Reshaping a minibinder against a YchJ-like protein

The starting design is an 81-residue helical minibinder that lays its second and third helices across the strands of its target, a YchJ-like middle NTF2-like domain-containing protein from Idiomarina. Every structure and binding outcome here is computed, not measured.

Target sequence: MESHNTCPCGSGKPYRVCCQPLIANKQQACTPEQLMRSRYTAYVVGDLPYIRKTWHRDYCPADLSLEGLPQFIRLQIMSHHHSNNEGYVHFRAFYNTQGELTWMEEQSQFVKLGERWLYTLGDVK

Starting binder: DIVRRALRILAEIIIEAARDLDDPEGRYFYNKFLIYYILLADILETGDTNEAVIRTVIELIDRMIERYKRYRARRRRRRRQ

Co-folded model of the target and the binder:
Amino acid sequence: MESHNTCPCGSGKPYRVCCQPLIANKQQACTPEQLMRSRYTAYVVGDLPYIRKTWHRDYCPADLSLEGLPQFIRLQIMSHHHSNNEGYVHFRAFYNTQGELTWMEEQSQFVKLGERWLYTLGDVK
Amino acid sequence: DIVRRALRILAEIIIEAARDLDDPEGRYFYNKFLIYYILLADILETGDTNEAVIRTVIELIDRMIERYKRYRARRRRRRRQ
């Protein structure tokens, strides 16, 4: 991923000042939305260690793999909220499967442990 | 501007496809064009200028339009019998 390209997360910012610092472990996400954007981008660039590290230990699948994933096209954040140590992000992810565009829609839940936001689980709609 | 032009084309096709909702294949195309429209509208609203993403989306739209044109041709032949 060239750092001057716009970030895959759809923020409109360059990758180098949006998700790259988070994925490269130079910064931590300050909100569930920022974490969701960085995790989506990690799926796009194939950074499995980052995806696993930002997943709450009790919820992370033991056999997490990126094999068979479709071509991700765009992330649309519909809403998000956080207070204290809990939050959510409601989003659509658009993807291409064999030349056909479709989407998945999920409300993802997040918790803050210490100073770190972590993904727990999602309610796929 | 290619995104705005594509949105106008999709809007016209969606209106046309809405005339064939009595046919399952017609409903399929209608619903698919809505997904493409929603995606492009989001790109336009956010001002994202990622050329690779936009080019990919335009290519996917063009493929779906070609499939739709073939469906329309088959539909018209059936109705003229």

Along the binder's second helix, Ile35, Ile38 and Leu39 cover a hydrophobic patch formed by target Phe94, Leu101 and Trp103. At one end, binder Tyr28 and Lys32 engage target Glu100, while Lys32 and Tyr36 hydrogen-bond to the backbone of target Leu101. At the other, binder Asp42, Ile43, Thr46 and the loop residue Asp48 surround target Arg74. From the third helix, Leu60 rests against target Asn96, Gly99 and Leu101. Each round changes the working design, meaning the best so far, and is compared with it.

Round 1 computes I38Q+I43E+N50Y+L60N against the starting design, with a strongly negative outcome for binding. Binder Gln38 gives up packing against target Phe94 and Trp103 for a hydrogen bond to target Arg92. Binder Glu43, Tyr50 and Asn60 find polar partners in target Arg74, Asn5 and the Leu101 backbone, respectively, but binder Tyr28 and Lys32 lose their hydrogen bonds. The new polar contacts apparently do not repay what is lost.

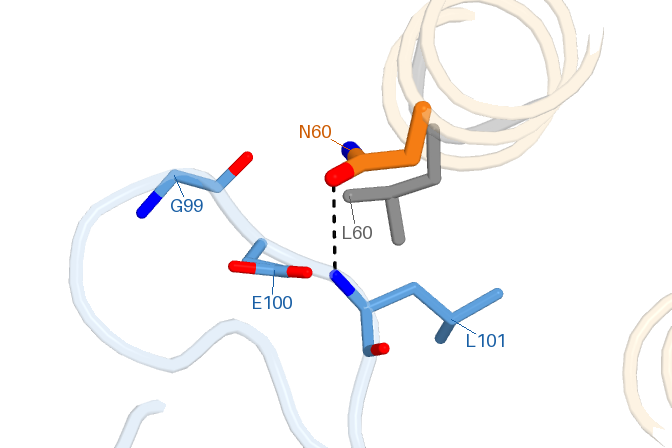
L60N near target Gly99, Glu100 and Leu101, with the old binder laid onto the new pose, the old side chain gray, the new one orange and target residues blue. Throughout, dashed lines are the polar contacts of just the one model drawn; the text follows the consensus of the predictions, so the two can differ.

In round 2, for the binder carrying T49H+L60Y, predicted association is disfavored relative to the working design. Loop position 49 has no lasting target contact either way. Binder Tyr60 hydrogen-bonds to target Gln71 and Asn96 but leaves Gly99 and Leu101, and binder Tyr36 loses its backbone hydrogen bond. A looser hold around target Leu101 is a plausible cause.

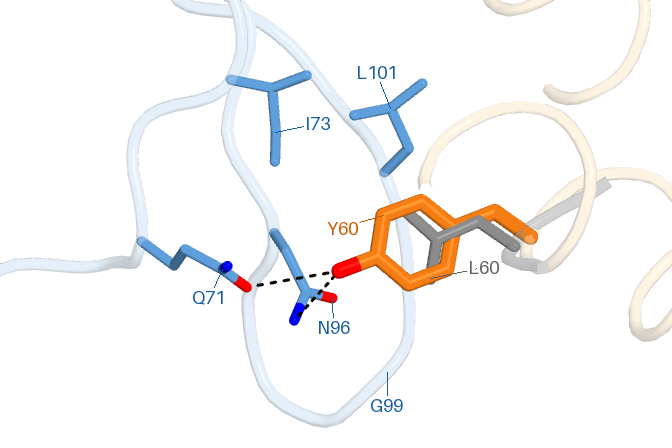
L60Y with target Gln71, Ile73, Asn96, Gly99 and Leu101.

What I38T+L39A produces in round 3 is tighter predicted binding, and both changes enter the working design. Binder Thr38 keeps the packing against target Phe94 and Trp103. Binder Ala39 still meets Phe94 but no longer reaches target Arg74 or Leu101. Smaller side chains may let the helix settle more comfortably, although the contacts do not explain the gain or show which change supplies it.

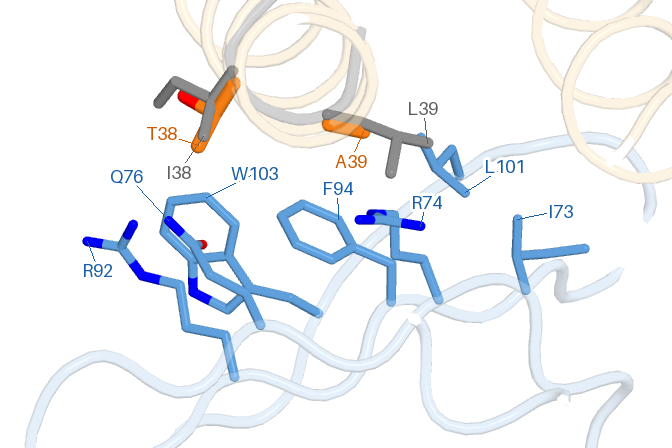
L39A and I38T with target Arg74, Phe94, Leu101 and Trp103.

Round 4 sets Y28T+K32L+T49Y+R67Y against this new working design, and the computed outcome is strongly negative. The variant cannot be placed reliably on the target. In the working design, binder Tyr28 hydrogen-bonds to target Glu100, and binder Lys32 and Arg67 form salt bridges with it. Removing these partners together probably undoes that end of the interface.

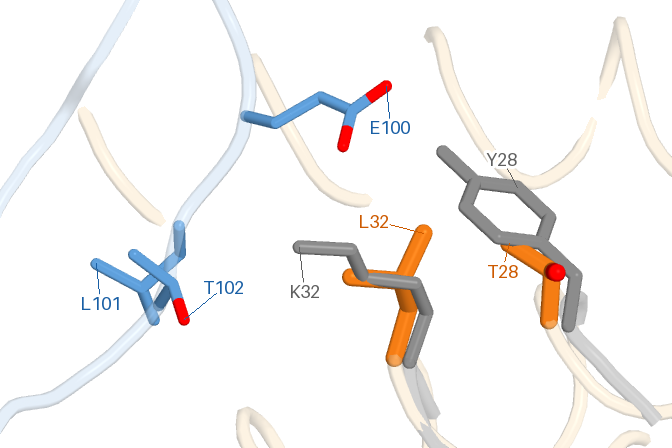
K32L and Y28T, laid onto the earlier design's pose, beside target Glu100, Leu101 and Thr102.

With T46V+M64F in round 5, modelled association is on par with the working design, which stays as it is. Valine lacks the hydroxyl of binder Thr46, so the hydrogen bond to target Arg74 disappears, and binder Phe64 only grazes target Glu100, where methionine packed. Binder Asp48 gains a hydrogen bond to target Thr6, which may offset these losses.

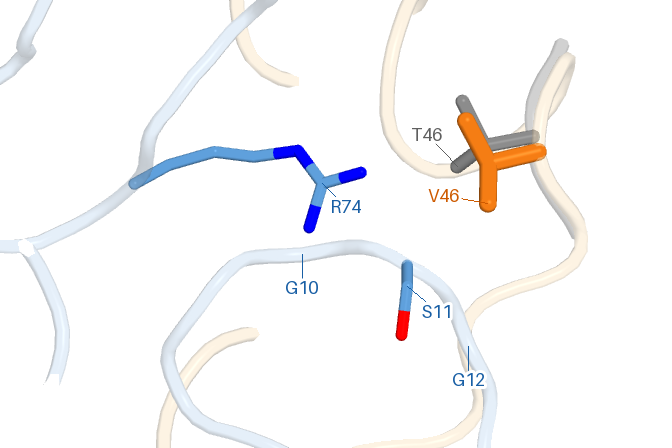
T46V with target Gly10, Ser11, Gly12 and Arg74.

In round 6, K32Q+T38F+I43G+T56W produces much weaker predicted binding. Binder Gln32 loses the salt bridge to target Glu100 and the bond to the Leu101 backbone, while binder Gly43 has no side chain to lay against target Arg74. Binder Tyr36 and Thr46 also lose hydrogen bonds. The new rings do find contacts, Phe38 with target Arg92 and Phe94, and Trp56 with target Ile73, Asn96 and Leu101, but these seem a poor exchange.

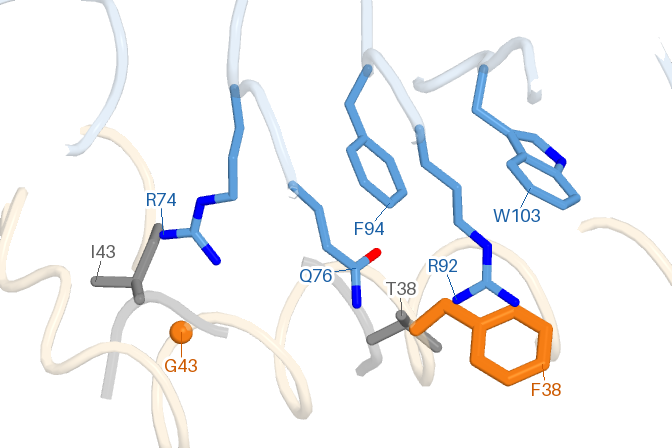
T38F and I43G with target Arg74, Gln76, Arg92, Phe94 and Trp103.

Computed against the working design in round 7, A39F+N50Y is strongly negative for binding. Binder Phe39 reaches target Ile73, Arg74 and Leu101 as well as Phe94, and binder Tyr50 bonds to the backbone of target Thr6 and Cys7. Meanwhile, binder Leu60 loses its packing against target Asn96 and Leu101. Added bulk in one place may lift the binder away in another.

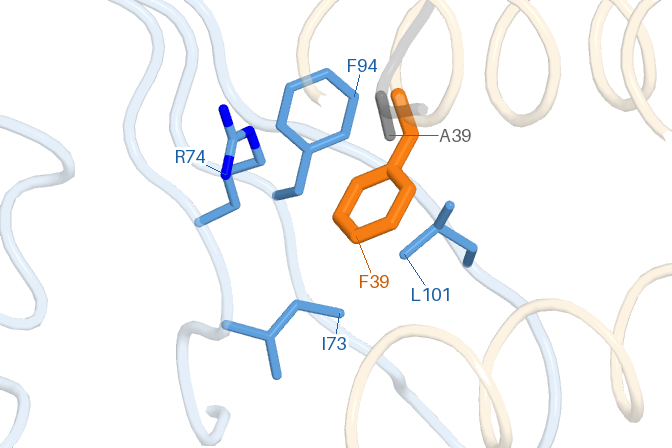
A39F with target Ile73, Arg74, Phe94 and Leu101.

For the binder carrying T38S+A39D+D42Y+L60Y in round 8, predicted association is heavily disfavored. Binder Ser38 leaves the aromatic patch to bond with target Arg92, and the salt bridge to target Arg74 passes from binder position 42 to Asp39. Binder Tyr60 keeps leucine's packing partners this time, but binder Ile35 loses target Leu101 and Thr102. Thinner hydrophobic cover and a charge beside target Phe94 may both be costly.

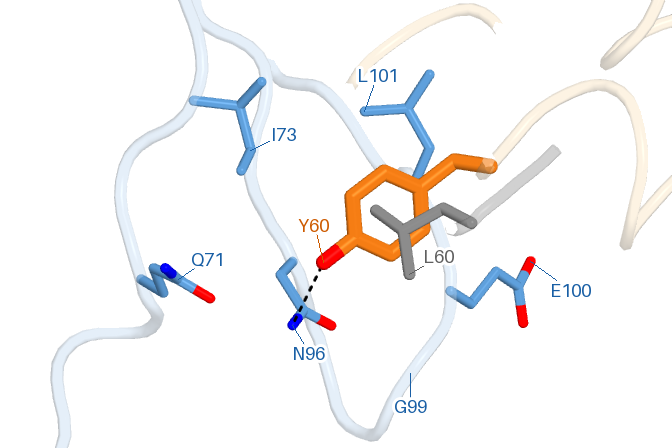
L60Y among target Asn96, Gly99, Glu100 and Leu101.

What G26A+A39L+V57I+L60I produces in round 9 is far weaker modelled binding. Binder position 26 stays out of steady contact, Leu39 regains target Arg74, and Ile57 packs against target Ile73 and Leu101. However, binder Ile60 retains only Leu101, and binder Lys32, Ile35 and Tyr36 all lose contacts with that target residue. Even conservative hydrophobic swaps seem able to disturb how the helices sit.

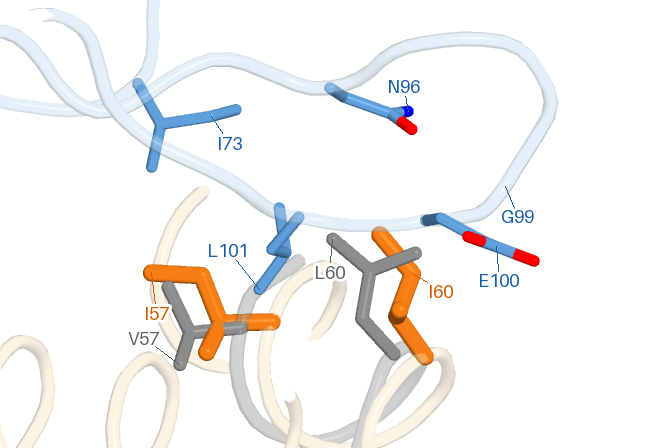
L60I and V57I with target Ile73, Asn96, Gly99 and Leu101.

Round 10 compares T38I+L60K with the working design, and the computed outcome is strongly negative. No dependable bound arrangement emerges. Since the starting binder accommodates Ile38, suspicion falls on Lys60, which would put a charge where leucine meets target Leu101. The changes are not tested separately, so this remains an inference.

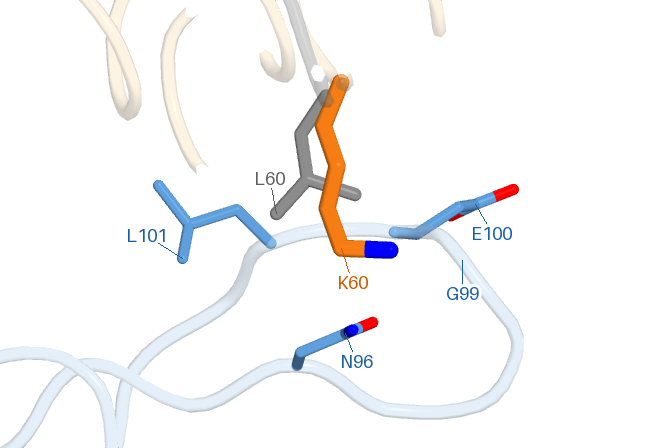
L60K, laid onto the earlier design's pose, with target Asn96, Gly99, Glu100 and Leu101.

With A39I+D42M+V53L+M64R in round 11, association is predicted to be strongly disfavored. Binder Ile39 still meets target Phe94, Leu53 packs against target Gln71 and Ile73, and Arg64 pairs with target Glu100. Binder Met42 stays against target Arg74 but cannot form aspartate's salt bridge. That loss, along with contacts that binder Ile35 and Tyr36 give up around target Leu101, may outweigh the additions.

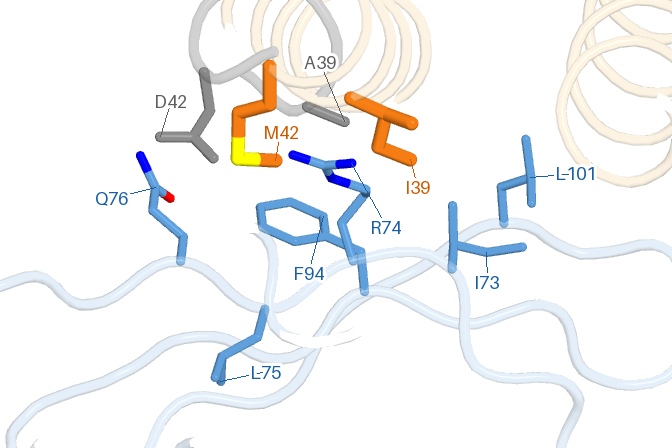
D42M and A39I with target Arg74, Gln76, Phe94 and Leu101.

In round 12, D48Q+R63T produces weaker predicted binding. Neutral Gln48 in the binder's loop only brushes target Thr6 and Arg74, where aspartate made a salt bridge to the arginine. Binder Thr63 gives up just a glancing contact with target Gly99. The missing charge pair is therefore the likelier cause.

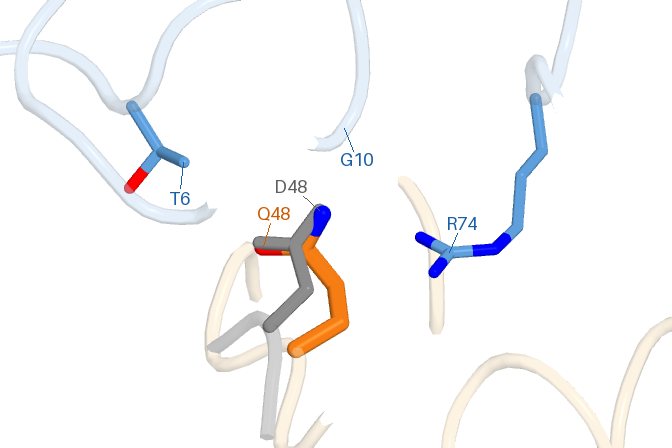
D48Q with target Thr6, Gly10 and Arg74.

Round 13 computes V53W+T56I against the working design, with a strongly negative result for binding. Binder Trp53 packs against target Ile73, which valine hardly reached, and binder Ile56 remains at the fringe. Binder Asp42 and Asp48 even gain contacts with target Gln76 and Arg74, respectively. The contacts do not account for this result.

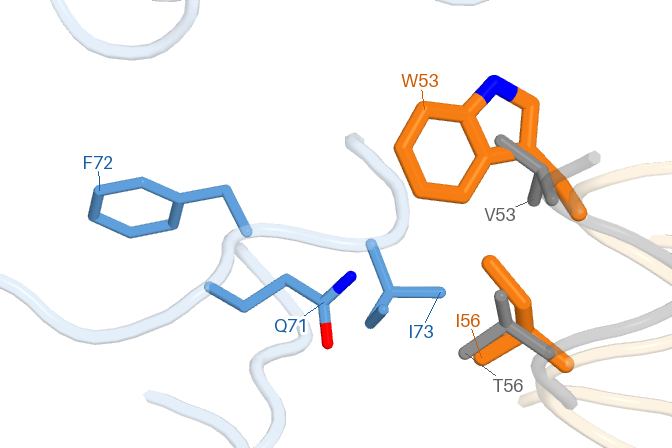
V53W and T56I with target Gln71, Phe72 and Ile73.

For the binder carrying T46V+E59S+L60M+M64F in round 14, predicted association is favored, and all four changes join the working design. Binder Met60 keeps target Asn96 and Leu101 and trades Gly99 for Glu100. Binder Val46 and Phe64 again touch only lightly, while Asp48 gains a hydrogen bond to target Thr6 and packing against target Gly12. Because T46V+M64F alone is flat in round 5, the gain appears to need E59S, L60M or both. Flexible, unbranched methionine may fit this surface better, but an indirect effect of binder Ser59, which makes no lasting target contact, cannot be excluded.

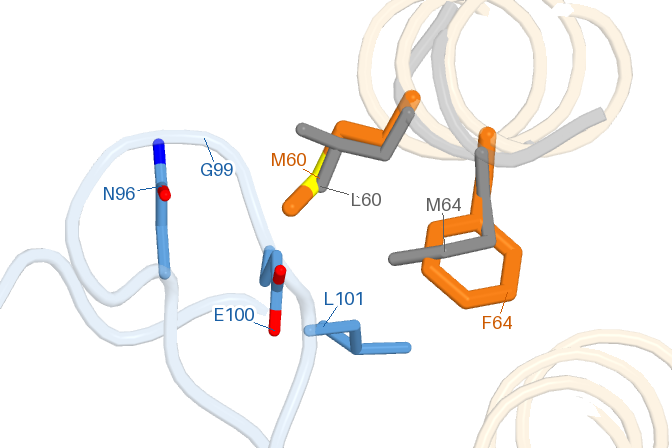
L60M and M64F with target Asn96, Gly99, Glu100 and Leu101.

What K32F+I35M+V46Q+F64R produces in round 15 is much weaker predicted binding than the updated working design. The variant's placement is too uncertain to read contacts from. Phenylalanine cannot reproduce the salt bridge and hydrogen bond of binder Lys32, and replacing binder Ile35 alters a side chain that touches target Phe94, Leu101, Thr102 and Trp103. Either could unseat the helix.

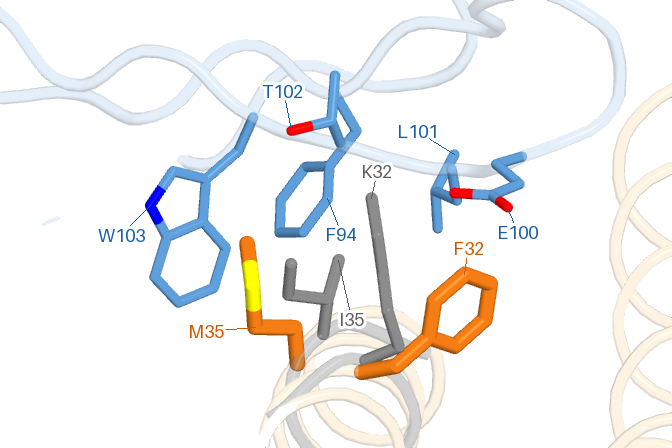
I35M and K32F, laid onto the earlier design's pose, with target Phe94, Glu100, Leu101 and Trp103.

Computed against the working design in round 16, Y36Q+D42E is strongly negative for binding. Binder Gln36 loses tyrosine's packing and backbone hydrogen bond at target Leu101, and binder Lys32 loses its bond there too. Binder Glu42 preserves the salt bridge to target Arg74 and the contact with Gln76. This points toward the missing tyrosine, though the longer acid may contribute.

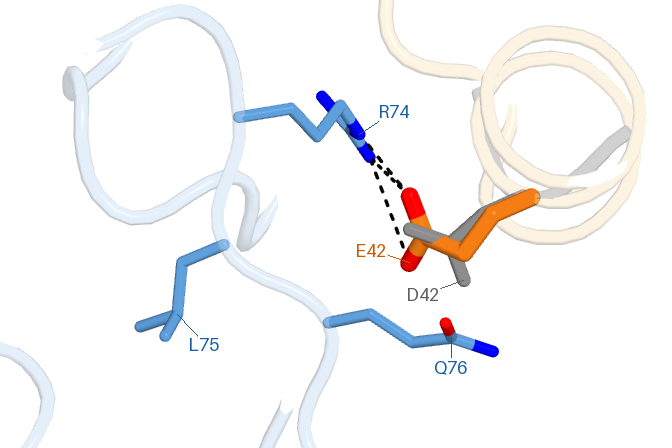
D42E with target Arg74, Leu75 and Gln76.

With D42T+I43A in round 17, modelled association is heavily disfavored. Binder Thr42 offers target Arg74 a hydrogen bond in place of a salt bridge, while binder Ala43 still touches the arginine. Binder Asp48 also loses its contacts with target Thr6 and Gly12. Less charge and a smaller packing surface around Arg74 probably loosen this end of the interface.

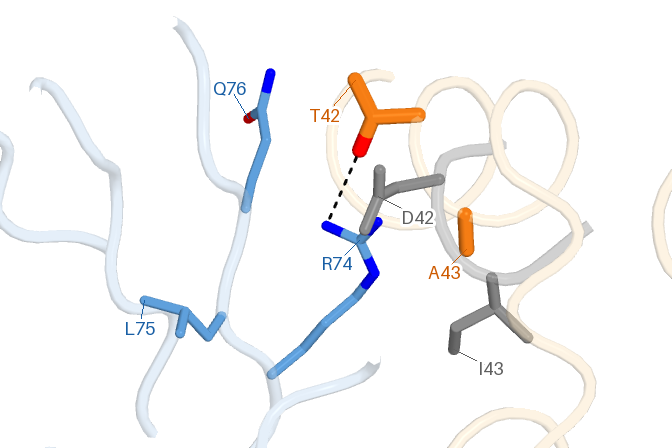
D42T and I43A with target Arg74, Leu75 and Gln76.

In round 18, Y36W+A39K+V46F+N50S produces far weaker predicted binding. The model finds no trustworthy placement, so only the old contacts offer clues. Tryptophan lacks the hydroxyl with which binder Tyr36 can bond to the target Leu101 backbone, and binder Lys39 would bring length and charge next to target Phe94. The changes at binder positions 46 and 50, which face the target's loop residues, may add to the damage.

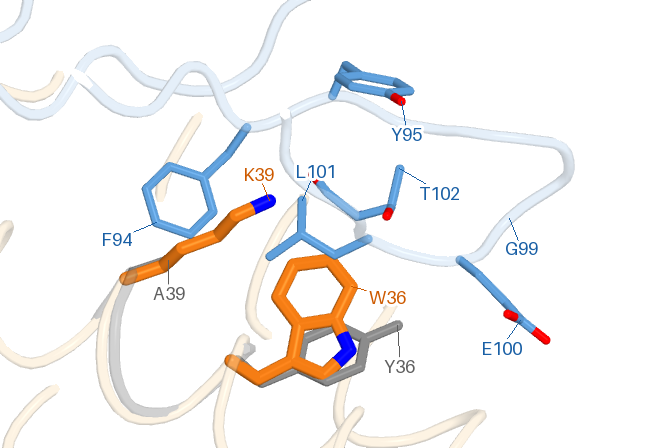
Y36W and A39K, laid onto the earlier design's pose, with target Phe94, Glu100, Leu101 and Thr102.

The best design overall is the one from round 14, which carries I38T+L39A+T46V+E59S+L60M+M64F. It is predicted to bind better than the starting design, and its interface is modelled with confidence.

Final binder: DIVRRALRILAEIIIEAARDLDDPEGRYFYNKFLIYYTALADILEVGDTNEAVIRTVISMIDRFIERYKRYRARRRRRRRQ

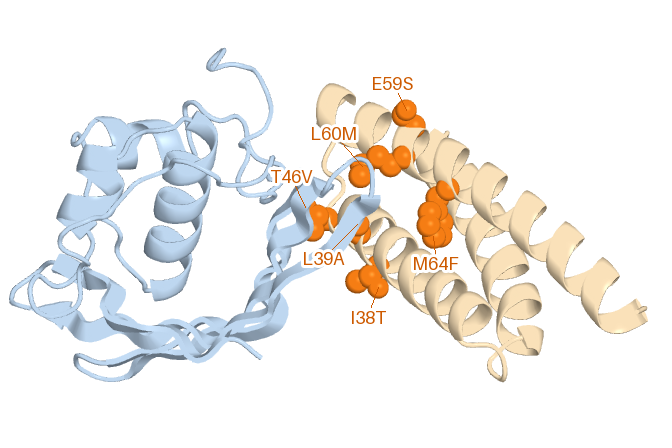
The whole final complex, with the target pale blue, the binder pale orange and the side chains that differ from the start as orange spheres.

The predictions favor a binder that covers target Phe94, Leu101 and Trp103 with modest side chains: isoleucine at binder position 35, threonine at 38 and alanine at 39. Beside this patch, they favor Lys32 and Tyr36 to hydrogen-bond to the target Leu101 backbone, with binder Tyr28, Lys32 and Arg67 meeting target Glu100. At the other end, target Arg74 is best served by aspartates at binder positions 42 and 48, with Ile43 packed alongside and Asn50 bonding to target Thr6. Binder position 60 appears to suit methionine or leucine, while positions 46 and 64 tolerate valine and phenylalanine.

Because the changes come in groups, the cautions apply most firmly to combinations. The predictions disfavor those that put bulk or charge at binder position 39, place polar, aromatic or beta-branched residues at 60, enlarge 53 and 56, or strip charged partners from target Arg74 and Glu100. Above all, they favor preserving the hydrogen bonds from binder Lys32 and Tyr36 to the target backbone over adding new contacts elsewhere.